# Shaping a minibinder for an HNH endonuclease motif protein

Our target is an HNH endonuclease signature motif containing protein from Weeksellaceae.

Target sequence: MKTKYIKVSVSEKLISAVSKIFNNRPLLISGDCIEWTLFKDKCGYGMMRSNGKVWRAHIFIYTKFYKKELNGLFVLHKCDNPKCVNPEHLFLGTQKDNNIDKMMKGRSKTGKTSKYRFVCYRKDTGKWRVVRTENGINKNYGQFETELEAWDYVQKNILTKQKQNHESGRE

Starting minibinder: SMSVIEKLREKSNKNDTDDPEEFEKYLFELLDIAKLAVGDSEEERKIAMMYIDDAMMYYEYKYGPLSKEVLEEKEKVFKELKSQ

Predicted complex (target, then binder):
Amino acid sequence: MKTKYIKVSVSEKLISAVSKIFNNRPLLISGDCIEWTLFKDKCGYGMMRSNGKVWRAHIFIYTKFYKKELNGLFVLHKCDNPKCVNPEHLFLGTQKDNNIDKMMKGRSKTGKTSKYRFVCYRKDTGKWRVVRTENGINKNYGQFETELEAWDYVQKNILTKQKQNHESGRE
Amino acid sequence: SMSVIEKLREKSNKNDTDDPEEFEKYLFELLDIAKLAVGDSEEERKIAMMYIDDAMMYYEYKYGPLSKEVLEEKEKVFKELKSQ
Repeated sequence: MKTKYIKVSVSEKLISAVSKIFNNRPLLISGDCIEWTLFKDKCGYGMMRSNGKVWRAHIFIYTKFYKKELNGLFVLHKCDNPKCVNPEHLFLGTQKDNNIDKMMKGRSKTGKTSKYRFVCYRKDTGKWRVVRTENGINKNYGQFETELEAWDYVQKNILTKQKQNHESGRE
Repeated sequence: SMSVIEKLREKSNKNDTDDPEEFEKYLFELLDIAKLAVGDSEEERKIAMMYIDDAMMYYEYKYGPLSKEVLEEKEKVFKELKSQ
């Protein structure tokens, strides 16, 4: 019986090209993925600076390796490994595709999650939290099922109290 | 024993926060770890500094300007790491 084994590996030419584009930042070969090993955001995407601009590493490598403008499209991972920067594992998707991918990977929790002051979304509970930083300490005022319930709480219990304490009061 | 770069990576797995004050505390912790690379090779010191630069860039991207205190500590640590 003939043992059939096809080993898929990252070619030395591809590794060299990627390394050069990343200005010799250290990378890790993991199976057929090329993994980012420096700073990553909480979703696992590499974050980097180039020419004074901030980039997600996988977007940077896609753009530079294929020499393409994205034109409103998003760079997604075939391998579902957010730290992978192998350009052969990356593809362009629509806004809808990116929103679905972002939700599945939990990226909706990075940065502000609400337009309302003191309101943020918590992916781990699926609820909206009211948090205010006072004297360097975060105070949690409660959790709510909807964004608007959290905002209603802020208006009634935080902003109303501030307004009552201000003499001029008119905004 | 873990290298400085491995210690930096392990610390990153615990920076899951949306609070700029907690992230600033994390940056000071990274700087404390990076100091340990002073006796390491030039390549290892350079990689530690790249890690710090990328973390601080992420702070600025997400929250705005770094504090004066963080910048002063970065300057002190980087001066030590750039020694011949």

Every structure and binding outcome here is a computer prediction, and none comes from a laboratory measurement.

## 1. E21D and F23Y

We begin with the starting binder as our reference and make two changes, E21D and F23Y. The modelled interface deteriorates.

Both sit in helix 2. Glu21 has no lasting contact with the target, while Phe23 rests against the target's loop residue Phe39. The mutant cannot be placed reliably, so its contacts are unknown. Tyrosine's hydroxyl may be unwelcome in a nonpolar contact, but we cannot separate that from the change at 21.

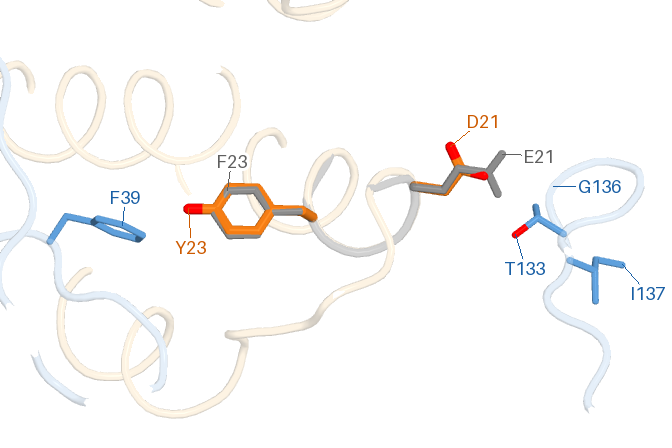
F23Y and E21D are overlaid on the reference pose with target Phe39, Thr133, Gly136 and Ile137, showing old side chains in gray, new ones in orange and target residues in blue. Dashes in these pictures mark polar contacts in a single prediction; the text follows the consensus of the predictions, so the two can differ.

## 2. D19T, D54S and A55S

Together, D19T, D54S and A55S are predicted to weaken binding severely.

In the reference, Asp19 lies in a loop with no regular partner. On helix 3, Asp54 forms a salt bridge with target Arg25, and Ala55 touches target Phe39. The mutant has no dependable placement. It removes a charge and puts a hydroxyl beside an aromatic ring, but any of the changes could be responsible.

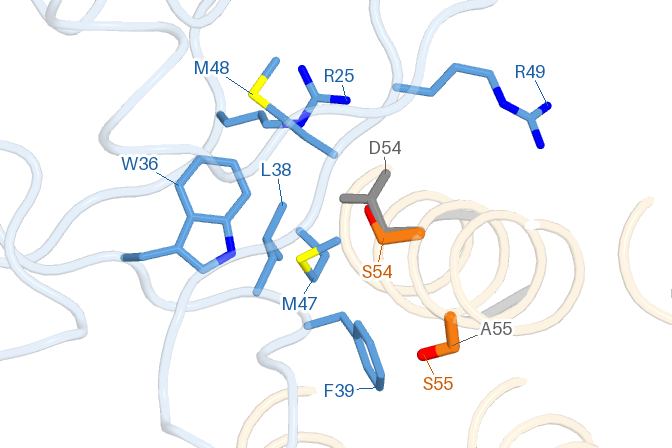
D54S and A55S are overlaid on the reference pose, with target residues including Arg25, Leu38 and Phe39.

## 3. E21P

With E21P, the modelled interface is about as good as before, and we keep the reference.

Neither glutamate nor proline engages the target from this helix 2 position. The binder does shift, losing the hydrogen bond from Arg9 to the backbone of target Thr37, the contact of Met57 with target Met47, and the salt bridge from Glu60 to target Arg49. The contacts do not explain why those losses cost so little.

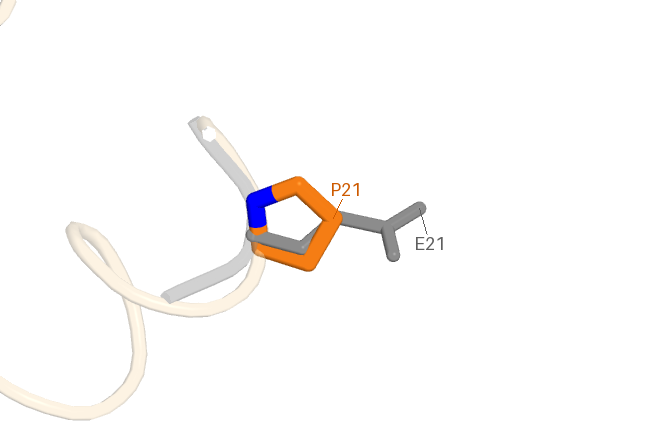
E21P is shown with the old binder laid onto the new pose and no target residue near enough to draw.

## 4. D16N, Y26F and M57F

Combining D16N, Y26F and M57F leaves predicted binding essentially unchanged, so the reference stays.

In the binder's loop, Asn16 only grazes target Lys42, which Asp16 leaned against. On helix 2, position 26 keeps its contact with target Phe39 without the hydroxyl. On helix 3, Phe57 retains target Arg49 and Val54 but trades Met47 and Met48 for Gly52 and Lys53. The binder moves, and its Glu60 salt bridge breaks. Gains and losses may be cancelling.

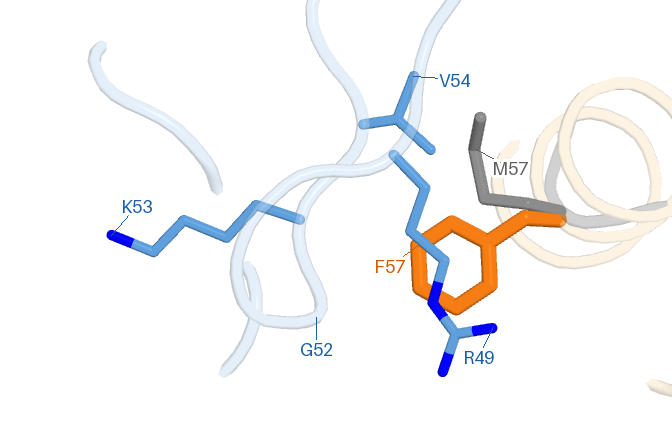
M57F appears with target Arg49, Gly52, Lys53 and Val54, the old binder laid onto the new pose.

## 5. R9I and D54S

Next comes R9I with D54S, a pair predicted to weaken binding.

Arg9, on helix 1, lies against target Thr37 and hydrogen-bonds to it, including to its backbone. An isoleucine side chain cannot make such bonds, and serine cannot keep the salt bridge to target Arg25. Either loss might matter, but the mutant's position is too uncertain to show what replaces them.

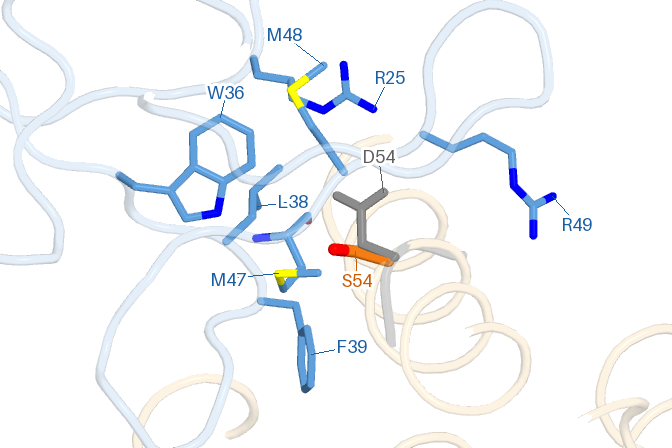
D54S is overlaid on the reference pose among target residues including Arg25, Trp36 and Phe39.

## 6. D16N, Y26F and D54S

Now take D16N, Y26F and D54S. The modelled interface improves, and this mutant becomes the reference.

Again Asn16 only brushes target Lys42, and Phe26 stays on target Phe39. The binder shifts, and Ser54 gives up the salt bridge with target Arg25 to nestle against Phe39 and hydrogen-bond to its backbone. A small polar side chain plausibly suits this close approach. Still, the changes arrive together, and D54S also appears in mutants 2 and 5, so it guarantees nothing.

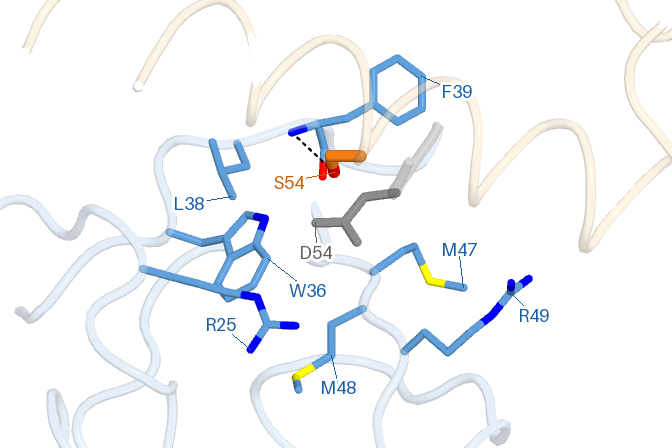
D54S is shown with target residues including Arg25, Leu38, Phe39 and Met47.

## 7. N13D

N13D alone is predicted to strengthen binding, and we carry it forward.

This helix 1 position makes no persistent target contact before or after. The new negative charge might complement the target loop carrying Lys40 and Lys42 from a distance, but that is an inference the contacts cannot confirm.

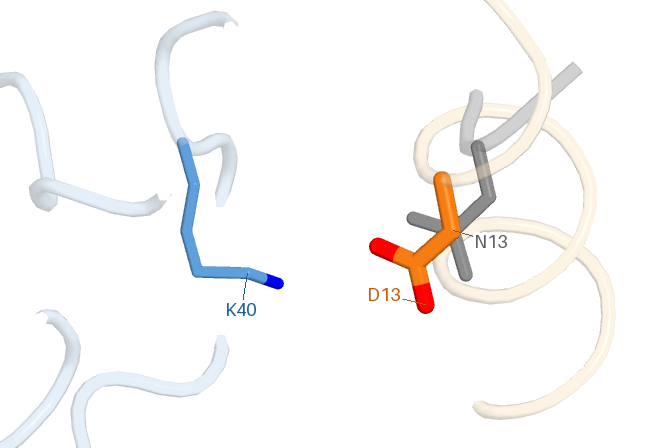
N13D is shown with target Lys40.

## 8. M57F

When M57F comes by itself, the modelled interface deteriorates, and we keep methionine.

Met57 spreads across the target's strand residues Met47, Met48, Arg49 and Val54, whereas Phe57 reaches only Met48 and Arg49. Binder Met50 also loses target Pro26, and binder Tyr61 loses Val54, although Ser54 gains contacts with target Phe39 and the Met47 backbone. A flexible chain probably follows this surface better than a rigid ring. In mutant 4, the different background may have masked that cost.

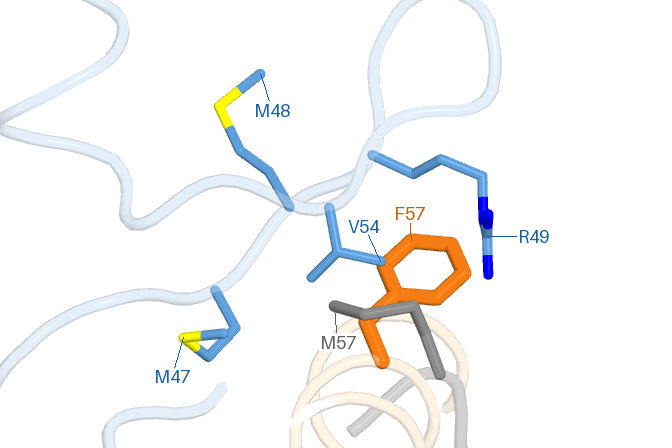
M57F faces target Met47, Met48, Arg49 and Val54.

## 9. E6V and Y51K

The mutant carrying E6V and Y51K is predicted to bind more weakly, and neither change is kept.

Position 6, on helix 1, has no steady partner in either form. On helix 3, Tyr51 covers target Leu38 and Phe39. Lysine keeps Leu38 and hydrogen-bonds to the target's Thr37 backbone, but lets go of Phe39. Binder Ser12 loses Phe39 too, while Ser54 gains packing there. Losing the aromatic contact is the likelier cause, though E6V is not excluded.

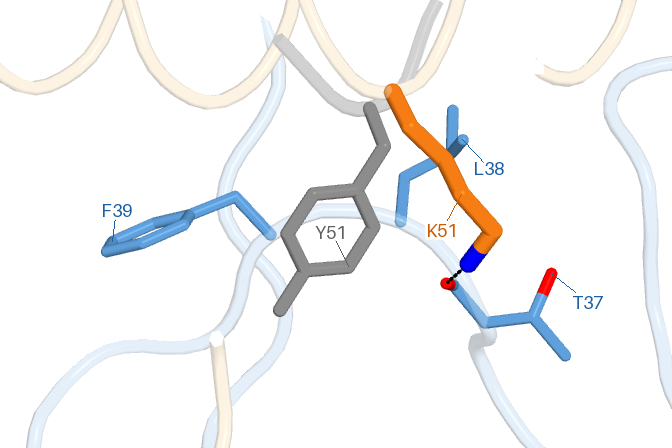
Y51K is shown beside target Thr37, Leu38 and Phe39.

## 10. G39N and E80L

With G39N and E80L, the modelled interface improves, and both join the reference.

The binder's position 39 is in a loop and its position 80 in helix 4. Neither holds a target contact before or after, so the contacts offer no explanation. An effect on the binder's own fold is possible, from either change or both.

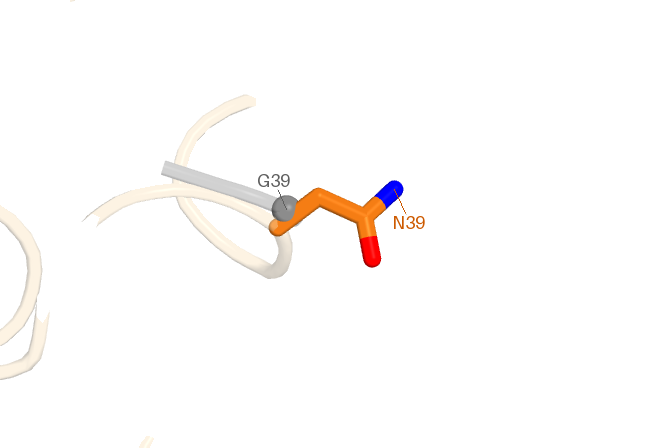
G39N is shown with no target residue close enough to draw.

## 11. R9Q

Returning to helix 1, we find that R9Q is predicted to strengthen binding. It gives us a new reference.

By this stage Arg9 merely rests against target Thr37, without the hydrogen bonds it made at the start. Gln9 restores a bond to that residue's backbone. Its shorter, neutral side chain may place a donor more comfortably, and it avoids a positive charge near target Lys40.

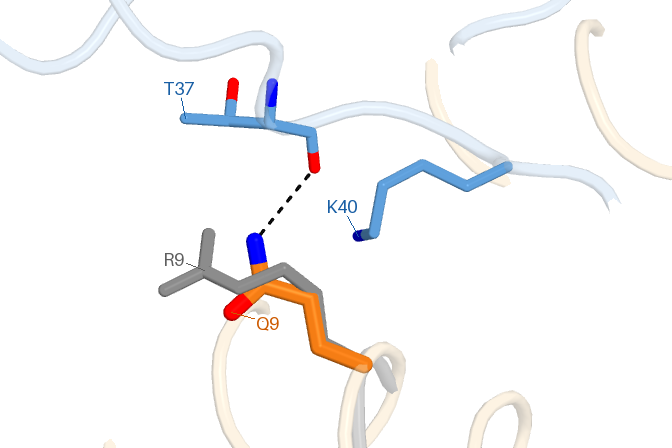
R9Q appears with target Thr37 and Lys40, the old binder laid onto the new pose.

## 12. I47A

I47A makes the modelled interface deteriorate, so isoleucine stays.

From helix 3, Ile47 sits against Pro26 in a target loop. Alanine loses that contact and only skims target Leu38. Proline's ring offers a nonpolar surface, and a lone methyl group appears too short to reach it.

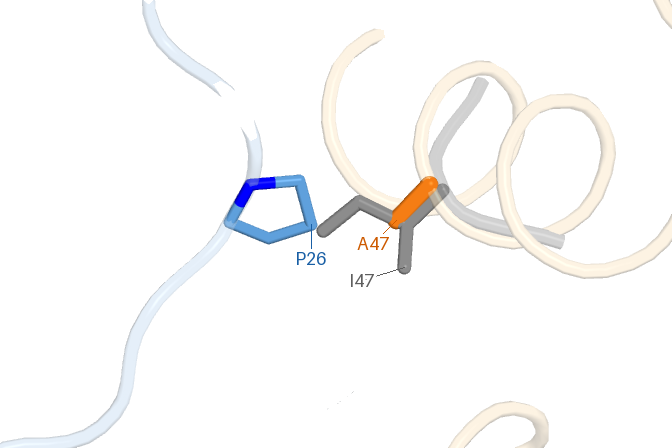
I47A is shown with target Pro26.

## 13. Q9N and A55G

For Q9N with A55G, the prediction is much weaker binding, and the reference stands.

Asn9 keeps the bond to the target's Thr37 backbone and adds one to Lys40. Gly55, however, scarcely reaches target Phe39, where alanine made contact. Binder Ser54 gains packing on Phe39 but loses its backbone hydrogen bond there, Ser12 loses Phe39, and Met50 loses target Pro26.

Glycine removes a methyl group and tends to loosen helices, making it the natural suspect, though it is not tested alone. Notice that a new hydrogen bond need not mean a better design.

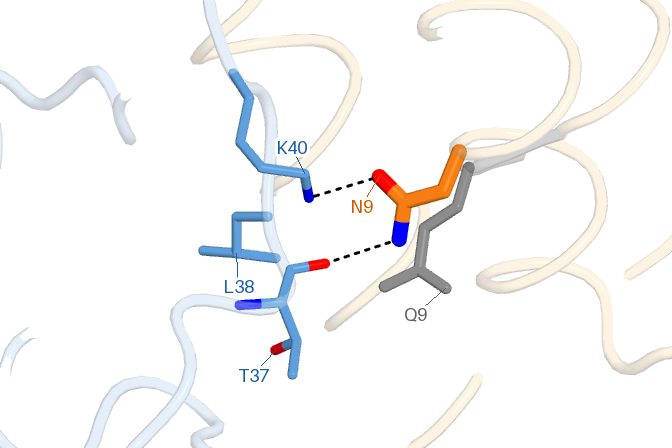
Q9N is shown with target Thr37, Leu38 and Lys40.

## 14. Y61D

The modelled interface deteriorates sharply with Y61D, which we leave behind.

Both tyrosine and aspartate touch target Val54 from helix 3. The mutant even gains contacts, from the Thr17 backbone to target Lys42 and from Ser54 to target Phe39 and Met47, so contacts alone do not explain the drop. Presumably a small charged group, costly to strip of water, is a poor substitute for a broad ring against valine.

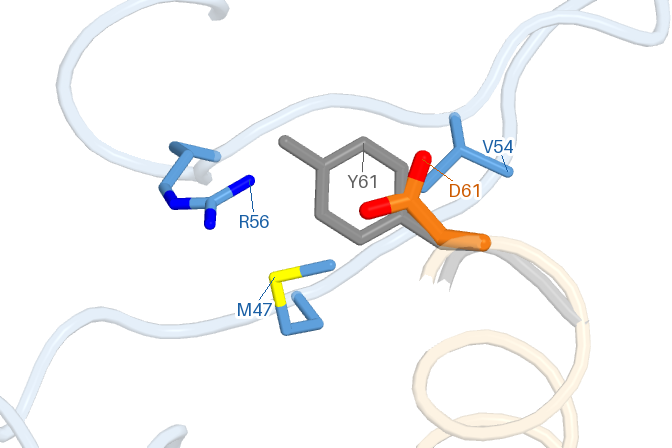
Y61D appears with target Met47, Val54 and Arg56, the old binder laid onto the new pose.

## 15. A55W, Y58V and K62H

A55W, Y58V and K62H, all on helix 3, are predicted to weaken binding greatly. None is retained.

In the reference, Ala55 meets target Phe39, Tyr58 spans target Phe39, Asp41 and Met47, and Lys62 has no regular partner. The mutant yields no trustworthy arrangement with the target. Tryptophan may crowd the space alanine fits, while valine may leave a gap, but we cannot apportion the damage.

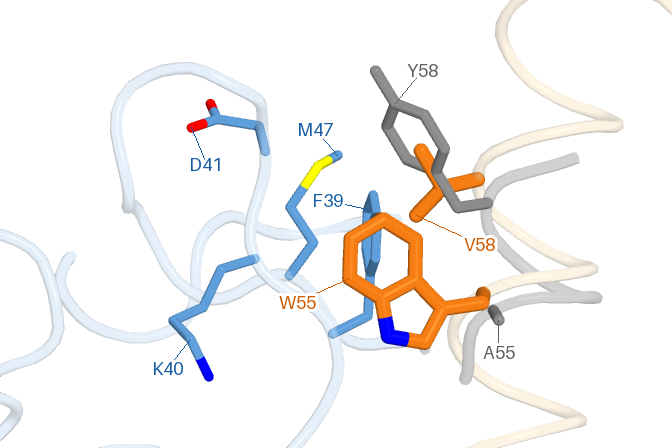
Y58V and A55W are shown with target Phe39, Lys40, Asp41 and Met47.

## 16. Y58L

With only Y58L changed, the modelled interface deteriorates badly, and we keep tyrosine.

Tyr58 links the target's loop, at Phe39 and Asp41, to its strand, at Met47. With leucine, the binder can no longer be positioned with any certainty. Being hydrophobic seems insufficient here: the site probably needs tyrosine's reach, its flat ring or its hydroxyl.

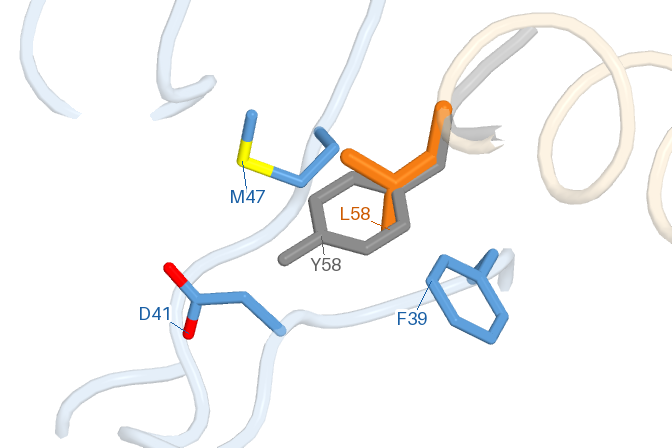
Y58L is overlaid on the reference pose with target Phe39, Asp41 and Met47.

## The final design and what this target wants

The best design is mutant 11, carrying R9Q, N13D, D16N, Y26F, G39N, D54S and E80L. Its interface is confidently modelled and greatly improved over the start.

Final sequence: SMSVIEKLQEKSDKNNTDDPEEFEKFLFELLDIAKLAVNDSEEERKIAMMYIDSAMMYYEYKYGPLSKEVLEEKEKVFKLLKSQ

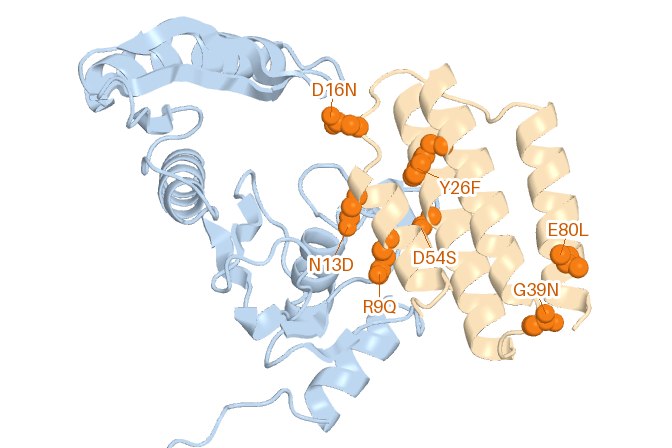
The final complex shows the target in pale blue and the binder in pale orange, with side chains that differ from the start as orange spheres.

The predictions favor a binder that surrounds target Phe39. Ours does so with aromatic rings at Phe23, Phe26, Tyr51 and Tyr58, and small side chains at Ser12, Ser54 and Ala55. Neutral polar groups, Gln9 and Ser54, bond to the target loop's backbone at Thr37 and Phe39, while the binder's Asp18 and Asn16 backbone hold target Lys42.

On either side, they favor substantial packing from helix 3: Ile47 and Met50 against target Pro26, a flexible Met57 across the target's strands, and Tyr61 against target Val54. Binder Glu60 adds a salt bridge to target Arg49, though mutants 3 and 4 lose it without evident cost.

The clearest things to avoid come from single changes: leucine at binder position 58 and aspartate at 61 carry large predicted penalties, and alanine at 47 and phenylalanine at 57 also hurt. Less certainly, because they come with other changes, the predictions disfavor tyrosine at 23, lysine at 51, and serine, glycine or tryptophan in place of Ala55.